# Mutating a nanobody against an avian B30.2/SPRY domain-containing protein

The target, a B30.2/SPRY domain-containing protein from birds: MLVSKMEGEEVESLDSEVEERSRRADVTLDPNTANPFLLLADDRRDVRRGDVWASLPDGPERFGTEPCVLAERGFSSGQHYWEVDVADGGDWWAVGVAQHSVRRKGILNFAPQEGIWAVGQWFGQYYAFTCPDWTTLCLAQLPRAIRISLDFEGGQVAFADAESKAQIFAFCLASCPGEMLYPWLWVGKDSWLKLWRERGGQGQN

The starting nanobody (VHH): QLQLVESGGGLVQAGGSMRLSCAASRNIRRYEMGWHRQAPGKQRELVAKIFAKNAEYADSVKGRFTISRDNTKNTVYLQMNSLKVEDTAVYYCAAETPYFNDAYWGQGTQVTVSS

Co-folded model of the target and the binder:
Amino acid sequence: MLVSKMEGEEVESLDSEVEERSRRADVTLDPNTANPFLLLADDRRDVRRGDVWASLPDGPERFGTEPCVLAERGFSSGQHYWEVDVADGGDWWAVGVAQHSVRRKGILNFAPQEGIWAVGQWFGQYYAFTCPDWTTLCLAQLPRAIRISLDFEGGQVAFADAESKAQIFAFCLASCPGEMLYPWLWVGKDSWLKLWRERGGQGQN
Amino acid sequence: QLQLVESGGGLVQAGGSMRLSCAASRNIRRYEMGWHRQAPGKQRELVAKIFAKNAEYADSVKGRFTISRDNTKNTVYLQMNSLKVEDTAVYYCAAETPYFNDAYWGQGTQVTVSS
């Protein structure tokens, strides 16, 4: 019984790691959606707010006012997660998901009713961007990285400390309009956000 | 793209009270909202500002003025009590996000305090 129980726990642990890694999304940012203040790294996994408004085409999908960017890929089913390193985020940033139809031109109101489900820092204070008022998050430990988990079967967008796994906040998607949801970053003054990617999930040389 | 419209100004006797309102065209939750005033021949000065539940006041109005906000109505208020002739000015509503060093301003409303 003890040996069988230990073997079962080891097998479940290995199965859980394989299942967890299979749910990890390889997120890259879409430069065609990036606000002209944003500076994306060449690998499209690193974004910070620059000081100069770049001369870029004002296409219909580009955020023309807010310093936002979407990932290249959205999701409409299944379970997915990705992680964002926010250690250098400063006082002004948000991470989460946005619906495809999210407003591209003009001011965004961070709220599920506007197609945004996110957490972040605003004036240095952590918030979940809920309605009718934002929810202040009193975190025992400030996360270096946040895991965003998108679960269409459970109808949830969850946020957790990527290292400790402590839950930060979760949104219900029961009233989601049923369109694709994209990883979404809002990058404020002096903010530097990085999409974290575990090396164990990449091919080896 | 954020429009601000002040109302509630007018004439009031010294020692009286007045409430200013600032209606916003969009949700104001993300902004630090403020009231500024400009007296004739003077530079515009901050009167009060508020983000979430944290309010700050100029020394000249502290204890007499109260700023508040109603996010469900997208409205900011300035309750002015114990008014003095020195409070006579055009009062402007502002919404700002220091991360862009940008601000949206209303057109202003005149407050005149008579002795």
């Amino acid at each position: 019984m003890l040996v069988s129980k230990m073997e079962g726990e080891e097998v479940e642990s290995l199965d859980s790691e394989v299942e967890e890694r299979s749910r990890r999304a390889d997120v890259t940012l879409d430069p065609n959606t990036a606000n002209p203040f944003l500076l994306l790294a060449d690998d499209r996994r690193d974004v910070r707010r620059g000081d100069v408004w770049a001369s870029l085409p004002d296409g219909p999908e580009r955020f023309g006012t807010e310093p936002c960017v979407l990932a290249e890929r959205g999701f409409s089913s299944g379970q997915h997660y990705w992680e964002v390193d926010v250690a250098d985020g400063g006082d002004w940033w948000a991470v989460g998901v946005a619906q495809h139809s999210v407003r591209r031109k003009g001011i965004l109101n961070f709220a599920p009713q506007e197609g945004i489900w996110a957490v972040g820092q605003w004036f240095g204070q952590y918030y979940a961007f809920t309605c009718p008022d934002w929810t202040t998050l009193c975190l025992a430990q400030l996360p270096r990285a946040i895991r965003i988990s998108l679960d269409f079967e459970g109808g949830q967008v969850a946020f957790a400390d990527a290292e400790s796994k402590a839950q930060i906040f979760a949104f219900c998607l029961a009233s989601c309009p049923g369109e694709m949801l994209y990883p979404w970053l809002w990058v404020g003054k002096d903010s530097w956000l990085k999409l974290w990617r575990e090396r164990g999930g990449q091919g080896q040389n | 793209q954020l429009q601000l419209v002040e109302s509630g100004g007018g004439l009031v006797q010294a020692g009286g009270s007045m409430r200013l309102s600032c209606a916003a065209s969009r949700n104001i939750r993300r902004y630090e909202m403020g009231w500024h005033r400009q007296a004739p021949g003077k530079q515009r000065e901050l009167v009060a500002k508020i983000f979430a539940k944290n309010a700050e006041y100029a020394d000249s109005v502290k204890g007499r003025f109260t700023i508040s906000r109603d996010n469900t109505k997208n409205t900011v208020y300035l309750q002015m009590n114990s008014l003095k002739v020195e409070d006579t000015a055009v009062y402007y509503c502002a919404a700002e996000t220091p991360y862009f060093n940008d601000a949206y301003w209303g057109q202003g409303t005149q407050v005149t305090v008579s002795s």

The target site combines aromatic residues on strands (W92, W122, Y127 and W186) with loops bearing F123, W134, the acidic E66 and D133, and the stretch from I107 to A111. The nanobody meets it with all three of its binding loops, CDR1 to CDR3, and with framework residue N71. Numbering is sequential along each chain and follows no antibody scheme.

Each candidate is made from the template, the best design so far, and compared with it. All structures, and all gains, losses and neutral effects, are computed rather than measured.

## R26Q, R30Y and F51I

The candidate with R26Q and R30Y in CDR1 and F51I in CDR2 is built from the starting template. It is predicted to be the weaker binder.

In the template, R26 lies near the like charge of target R103. Binder R30 forms a salt bridge with target E66 and a hydrogen bond with the backbone of target L108, while binder F51 rests against target W122, F123 and Y127. The candidate cannot be placed reliably on the target, and the loss cannot be assigned to any one mutation.

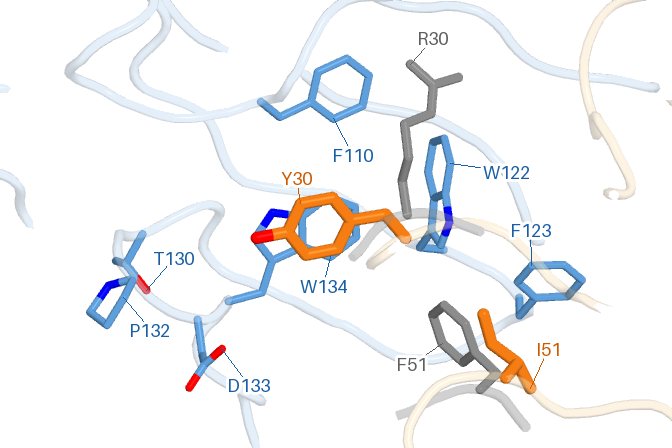
R30Y and F51I, with old side chains in gray, new ones in orange, and target residues including W122, F123 and W134 in blue. Only one of the repeated predictions is pictured each time, with dashes for its possible hydrogen bonds; only those that persist from model to model count as bonds in the text.

## F100D

If F100D is introduced in CDR3, the prediction for binding is improvement.

The phenylalanine lies against target F37, R49 and P67, whereas the aspartate only grazes R49. A negative charge may suit the neighborhood of that arginine, but no salt bridge appears, and the contacts alone do not explain the gain. F100D enters the template.

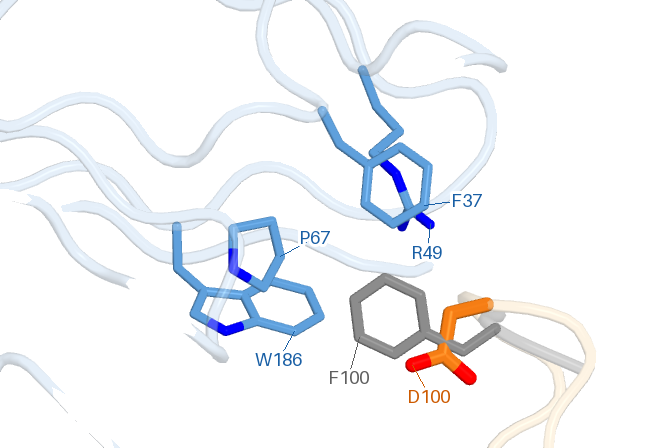
F100D with target F37, R49, P67 and W186.

## R29F

The expected effect of R29F on affinity is detrimental.

This CDR1 arginine donates hydrogen bonds to the target backbone at T130 and P132 and leans on target W134. Phenylalanine, whose ring has no such donors, keeps only the W134 contact. The pose also shifts: binder Y99 leaves target W92 and W122 and bonds to E66, while binder P98 meets target W122 and W186. Either the lost bonds or the shift could be responsible. The template keeps R29.

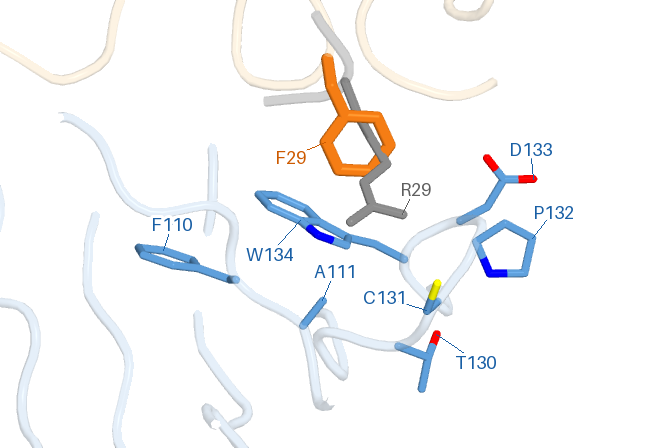
R29F with target T130, P132 and W134.

## R29I, T97D and Y99F

Together, R29I, T97D and Y99F strengthen predicted binding.

Binder I29 gives up the arginine's hydrogen bonds but fits against target N109, D133 and W134. In CDR3, D97 brushes target I107 and W122, where threonine had no lasting contact. Binder F99 retains the tyrosine's contacts with target W92, W122 and W186 and adds G188 and K189, its backbone now bonding to target K189 instead of R49.

Elsewhere, binder R30 gains target I107 but loses a backbone hydrogen bond to W122, and binder E32 and F51 leave target F123. Better packing may underlie the gain, though no single mutation can be credited. All three are carried forward.

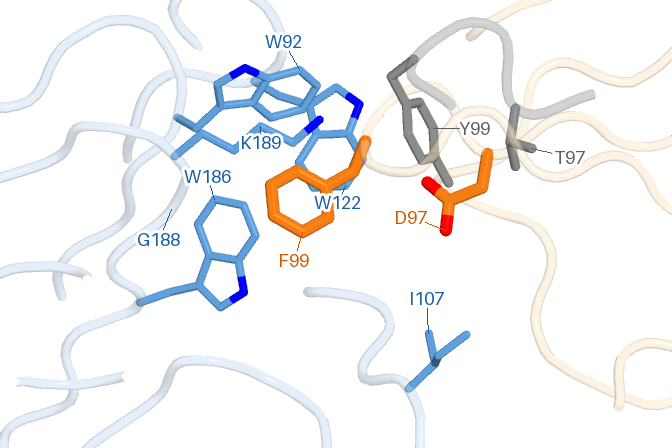
Y99F and T97D, with the old binder laid onto the new pose, beside target W92, I107, W122, W186 and K189.

## R26N

With R26N, modelled binding stays put.

The mutation removes a CDR1 positive charge near target R103 and adds a hydrogen bond to target N109. Both look helpful, but other contacts are traded: binder F51 regains target F123, for example, while binder F99 loses target W122. These changes may cancel. The template keeps R26.

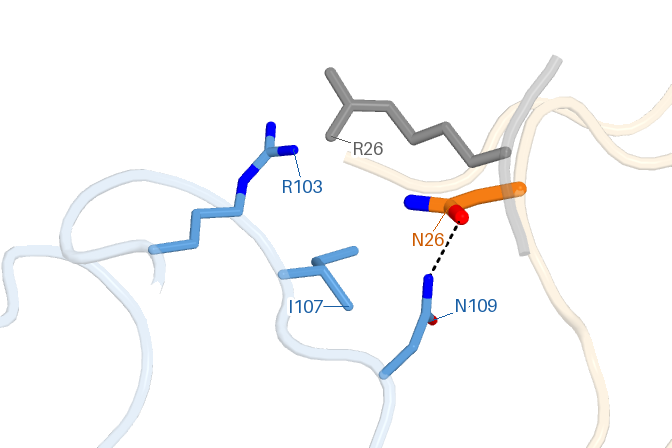
R26N with target R103, I107 and N109.

## P98Y

In simulations of the complex, the P98Y candidate is predicted to bind less favorably than the template.

The CDR3 proline only skims target W92, W122 and F123, and tyrosine makes fuller contact with W92 and F123. However, neighboring binder F99 loses its contact with target W122 and its backbone hydrogen bond to target K189. The large ring plausibly makes room for itself at its neighbor's expense, and it is not retained.

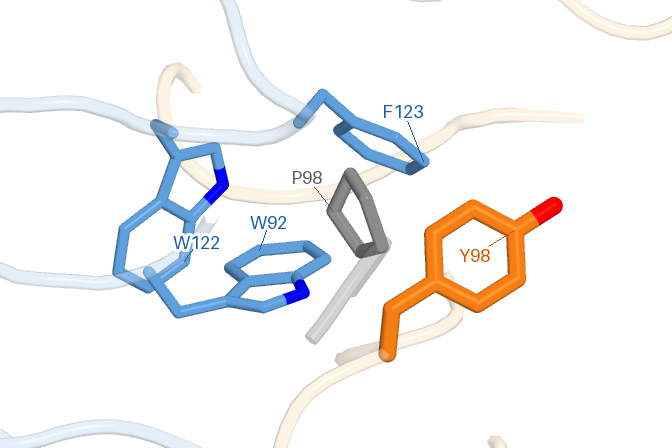
P98Y with target W92, W122 and F123.

## I29R, P98A and F99Y

The candidate combining I29R, P98A and F99Y is predicted to be neither a stronger nor a weaker binder than the template.

The restored arginine touches target P132 and W134 without its earlier hydrogen bonds. Alanine, like proline, makes only glancing contact. Binder Y99 keeps the phenylalanine's contacts and adds a hydrogen bond to the backbone of target K189. Either ring seems to fit there, although opposing effects could be hidden in the combination. The template is unchanged.

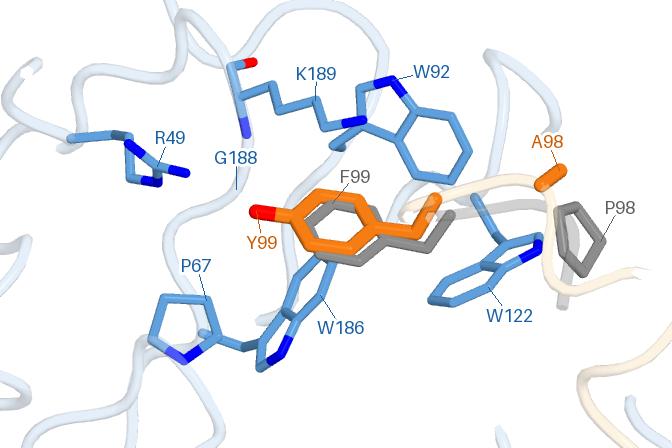
F99Y and P98A with target W92, W122, W186 and K189.

## R30L

If R30L is introduced, the prediction for binding is severe impairment.

Binder R30 pairs with target E66, bonds to the backbone of target L108, and lies against target I107, N109, W122 and W134. Leucine offers hydrophobic surface but neither charge nor side-chain hydrogen bonds, which probably explains the loss. No dependable pose emerges, and the candidate is set aside.

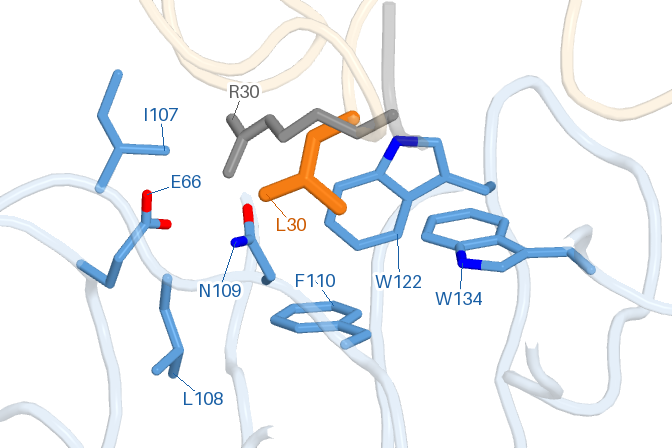
R30L with target E66, L108, W122 and W134.

## R26Y

No effect on affinity is expected from R26Y.

Tyrosine removes the like charge near target R103 but makes only faint contact with target I107 and N109. Taken with R26N, this suggests that binder position 26 contributes little and that any repulsion there is mild. R26 stays.

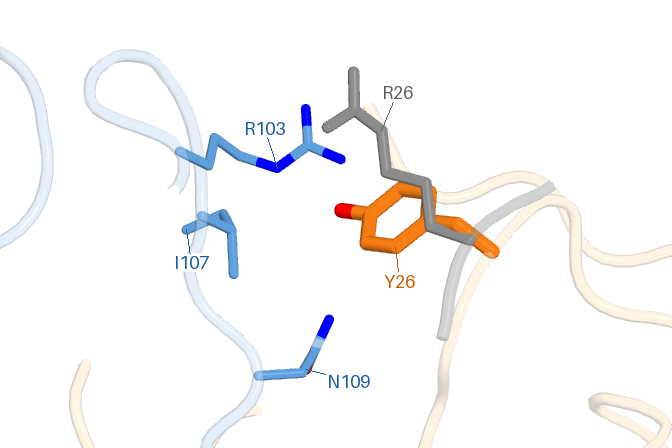
R26Y with target R103, I107 and N109.

## I29R, R30E and D100F

Together, I29R, R30E and D100F greatly weaken predicted binding.

Two of these mutations restore starting residues, while R30E reverses the charge that faces target E66. Repulsion between the glutamates is a likely contributor, but the pose is too uncertain to inspect and the three effects cannot be separated. None is kept.

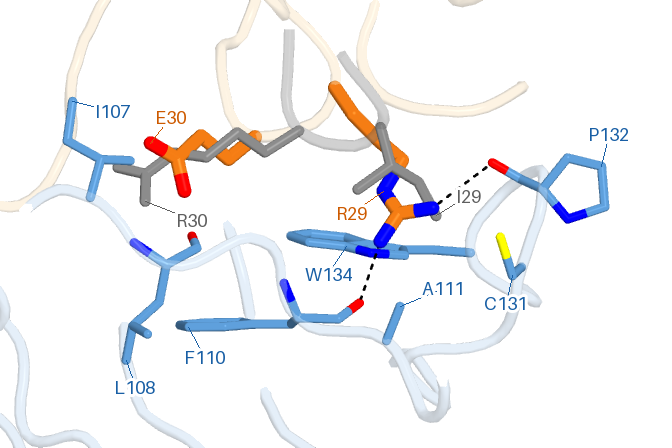
R30E and I29R with target I107, L108, P132 and W134.

## A52V

With A52V, modelled binding goes up.

This CDR2 alanine has no persistent contact with the target, whereas valine reaches target Y127. Its additional methyl groups probably cover part of the aromatic ring that alanine cannot reach. A hydrogen bond also appears between binder N27 and target E114. A52V joins the template.

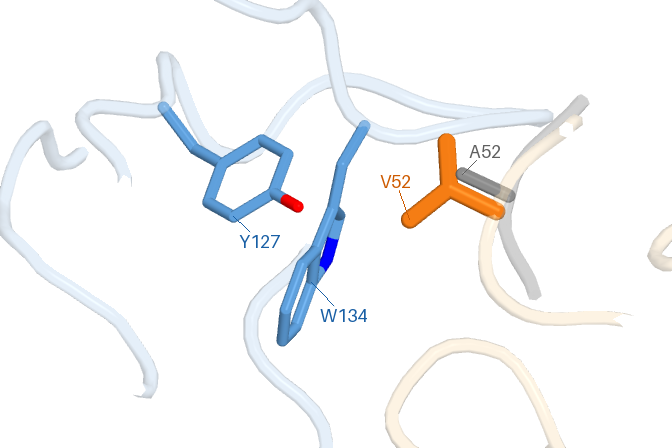
A52V with target Y127 and W134.

## R30M

In simulations, the R30M candidate is predicted to bind far less favorably than the template.

Long and flexible, methionine still lies against target N109, W122 and W134. It loses the salt bridge to target E66, the hydrogen bond to L108 and the contact with I107, and binder N27 releases target E114. Because much of the packing survives, the result suggests that arginine's charged, hydrogen-bonding tip is what matters most. The template keeps R30.

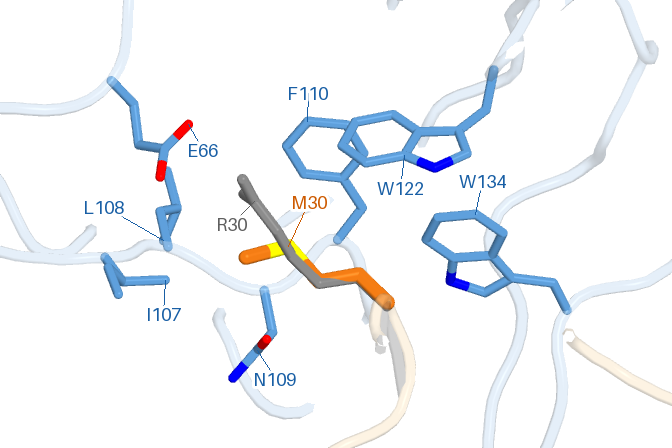
R30M with target E66, N109, W122 and W134.

## R30N

The R30N candidate, built from the same template, is predicted to be much the weaker binder.

Asparagine can donate hydrogen bonds, but it is neutral and probably too short to reach target E66 and L108 as arginine does. The complex has no trustworthy pose. Polarity alone appears insufficient, and the mutation is dropped.

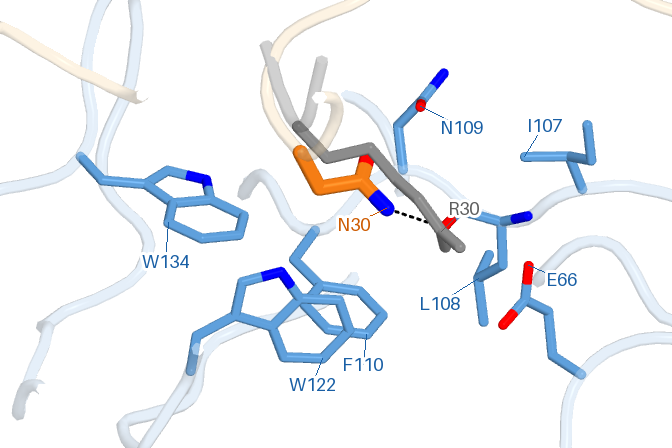
R30N with target E66, L108, W122 and W134.

## R30L in the template carrying V52

If R30L is introduced into this later template, the computed verdict is again severe impairment.

As before, the candidate cannot be positioned with confidence. The added CDR2 contact with target Y127 apparently cannot make up for the arginine's interactions, so R30 remains.

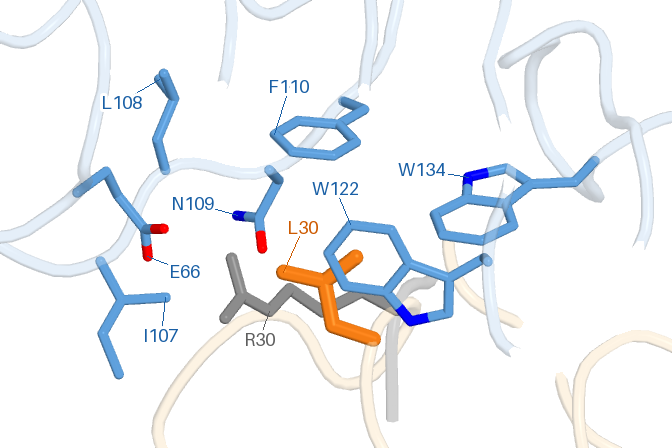
R30L with target E66, I107, L108 and W134.

## I29Y

The expected effect of I29Y on affinity is detrimental.

Isoleucine contacts target N109, D133 and W134. Tyrosine spreads across target A111, Q113, C131, P132 and W134, with hydrogen bonds to Q113 and the P132 backbone. These richer contacts do not explain the loss, although the earlier R29F result also suggests that an aromatic ring suits this position poorly. The template keeps I29.

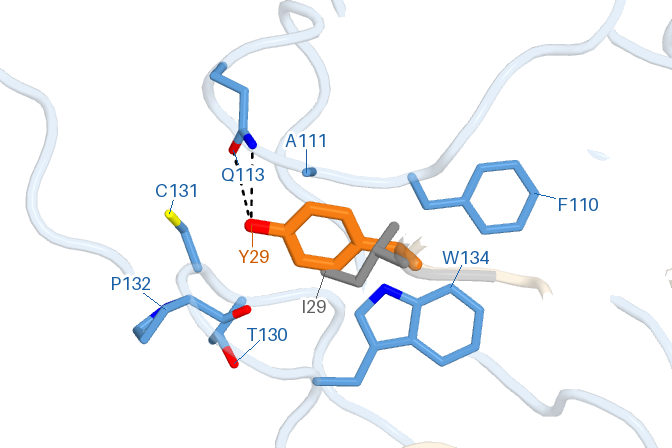
I29Y with target A111, Q113, P132 and W134.

## P98L

P98L strengthens predicted binding to the target.

Where proline grazes target W92 and W122, leucine settles against target F123. Binder N27 loses its hydrogen bond to target E114, but binder F99 keeps the contacts that P98Y disturbed. Leucine therefore seems large enough to add hydrophobic packing without displacing its neighbor. The mutation is kept.

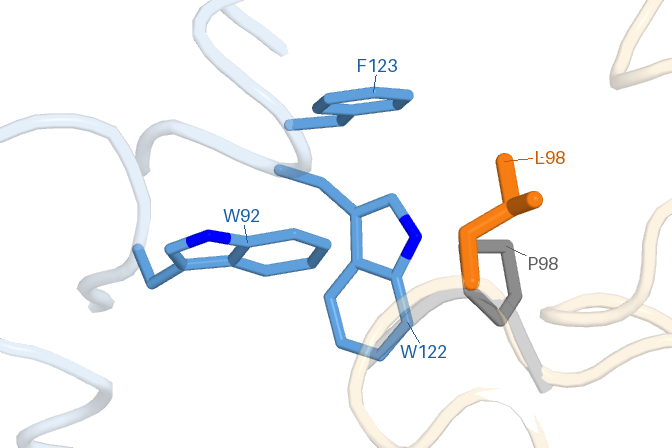
P98L with target W92, W122 and F123.

## The design with R29I, A52V, T97D, P98L, Y99F and F100D

The best design overall carries these six mutations: QLQLVESGGGLVQAGGSMRLSCAASRNIIRYEMGWHRQAPGKQRELVAKIFVKNAEYADSVKGRFTISRDNTKNTVYLQMNSLKVEDTAVYYCAAEDLFDNDAYWGQGTQVTVSS

It is predicted to bind far more favorably than the starting nanobody, and its interface is modelled with confidence.

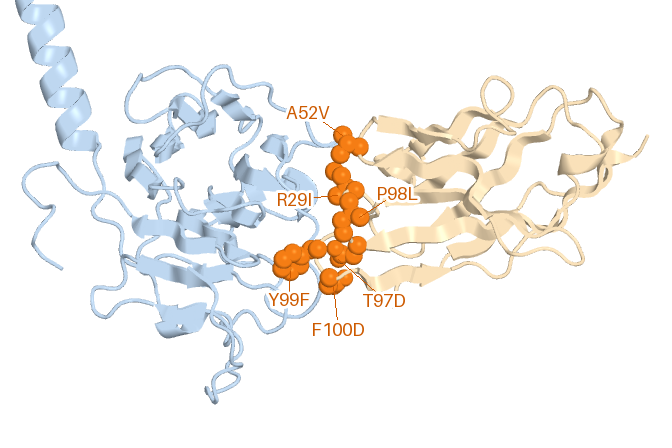
The whole final complex, with the target in pale blue, the binder in pale orange, and side chains that differ from the start as orange spheres.

## What this target wants from a binder

Above all, the predictions favor arginine at binder position 30, where one side chain pairs with target E66, bonds to the L108 backbone and lies against W122 and W134. They also favor an aromatic ring at binder position 99, among target W92, W122 and W186.

Around these, moderately sized aliphatic side chains fare well: binder V52 against target Y127, binder L98 against target F123, and binder I29 against target W134, although the isoleucine's benefit is never isolated. Binder F51 adds aromatic packing, and framework N71 bonds to target P132 and D133. In the binder, aspartate is preferred to phenylalanine at position 100, while position 26 accepts arginine, asparagine or tyrosine.

The predictions argue against replacing binder R30, placing aromatic rings at position 29, or putting tyrosine at position 98, even when the new side chain makes more contact with the target.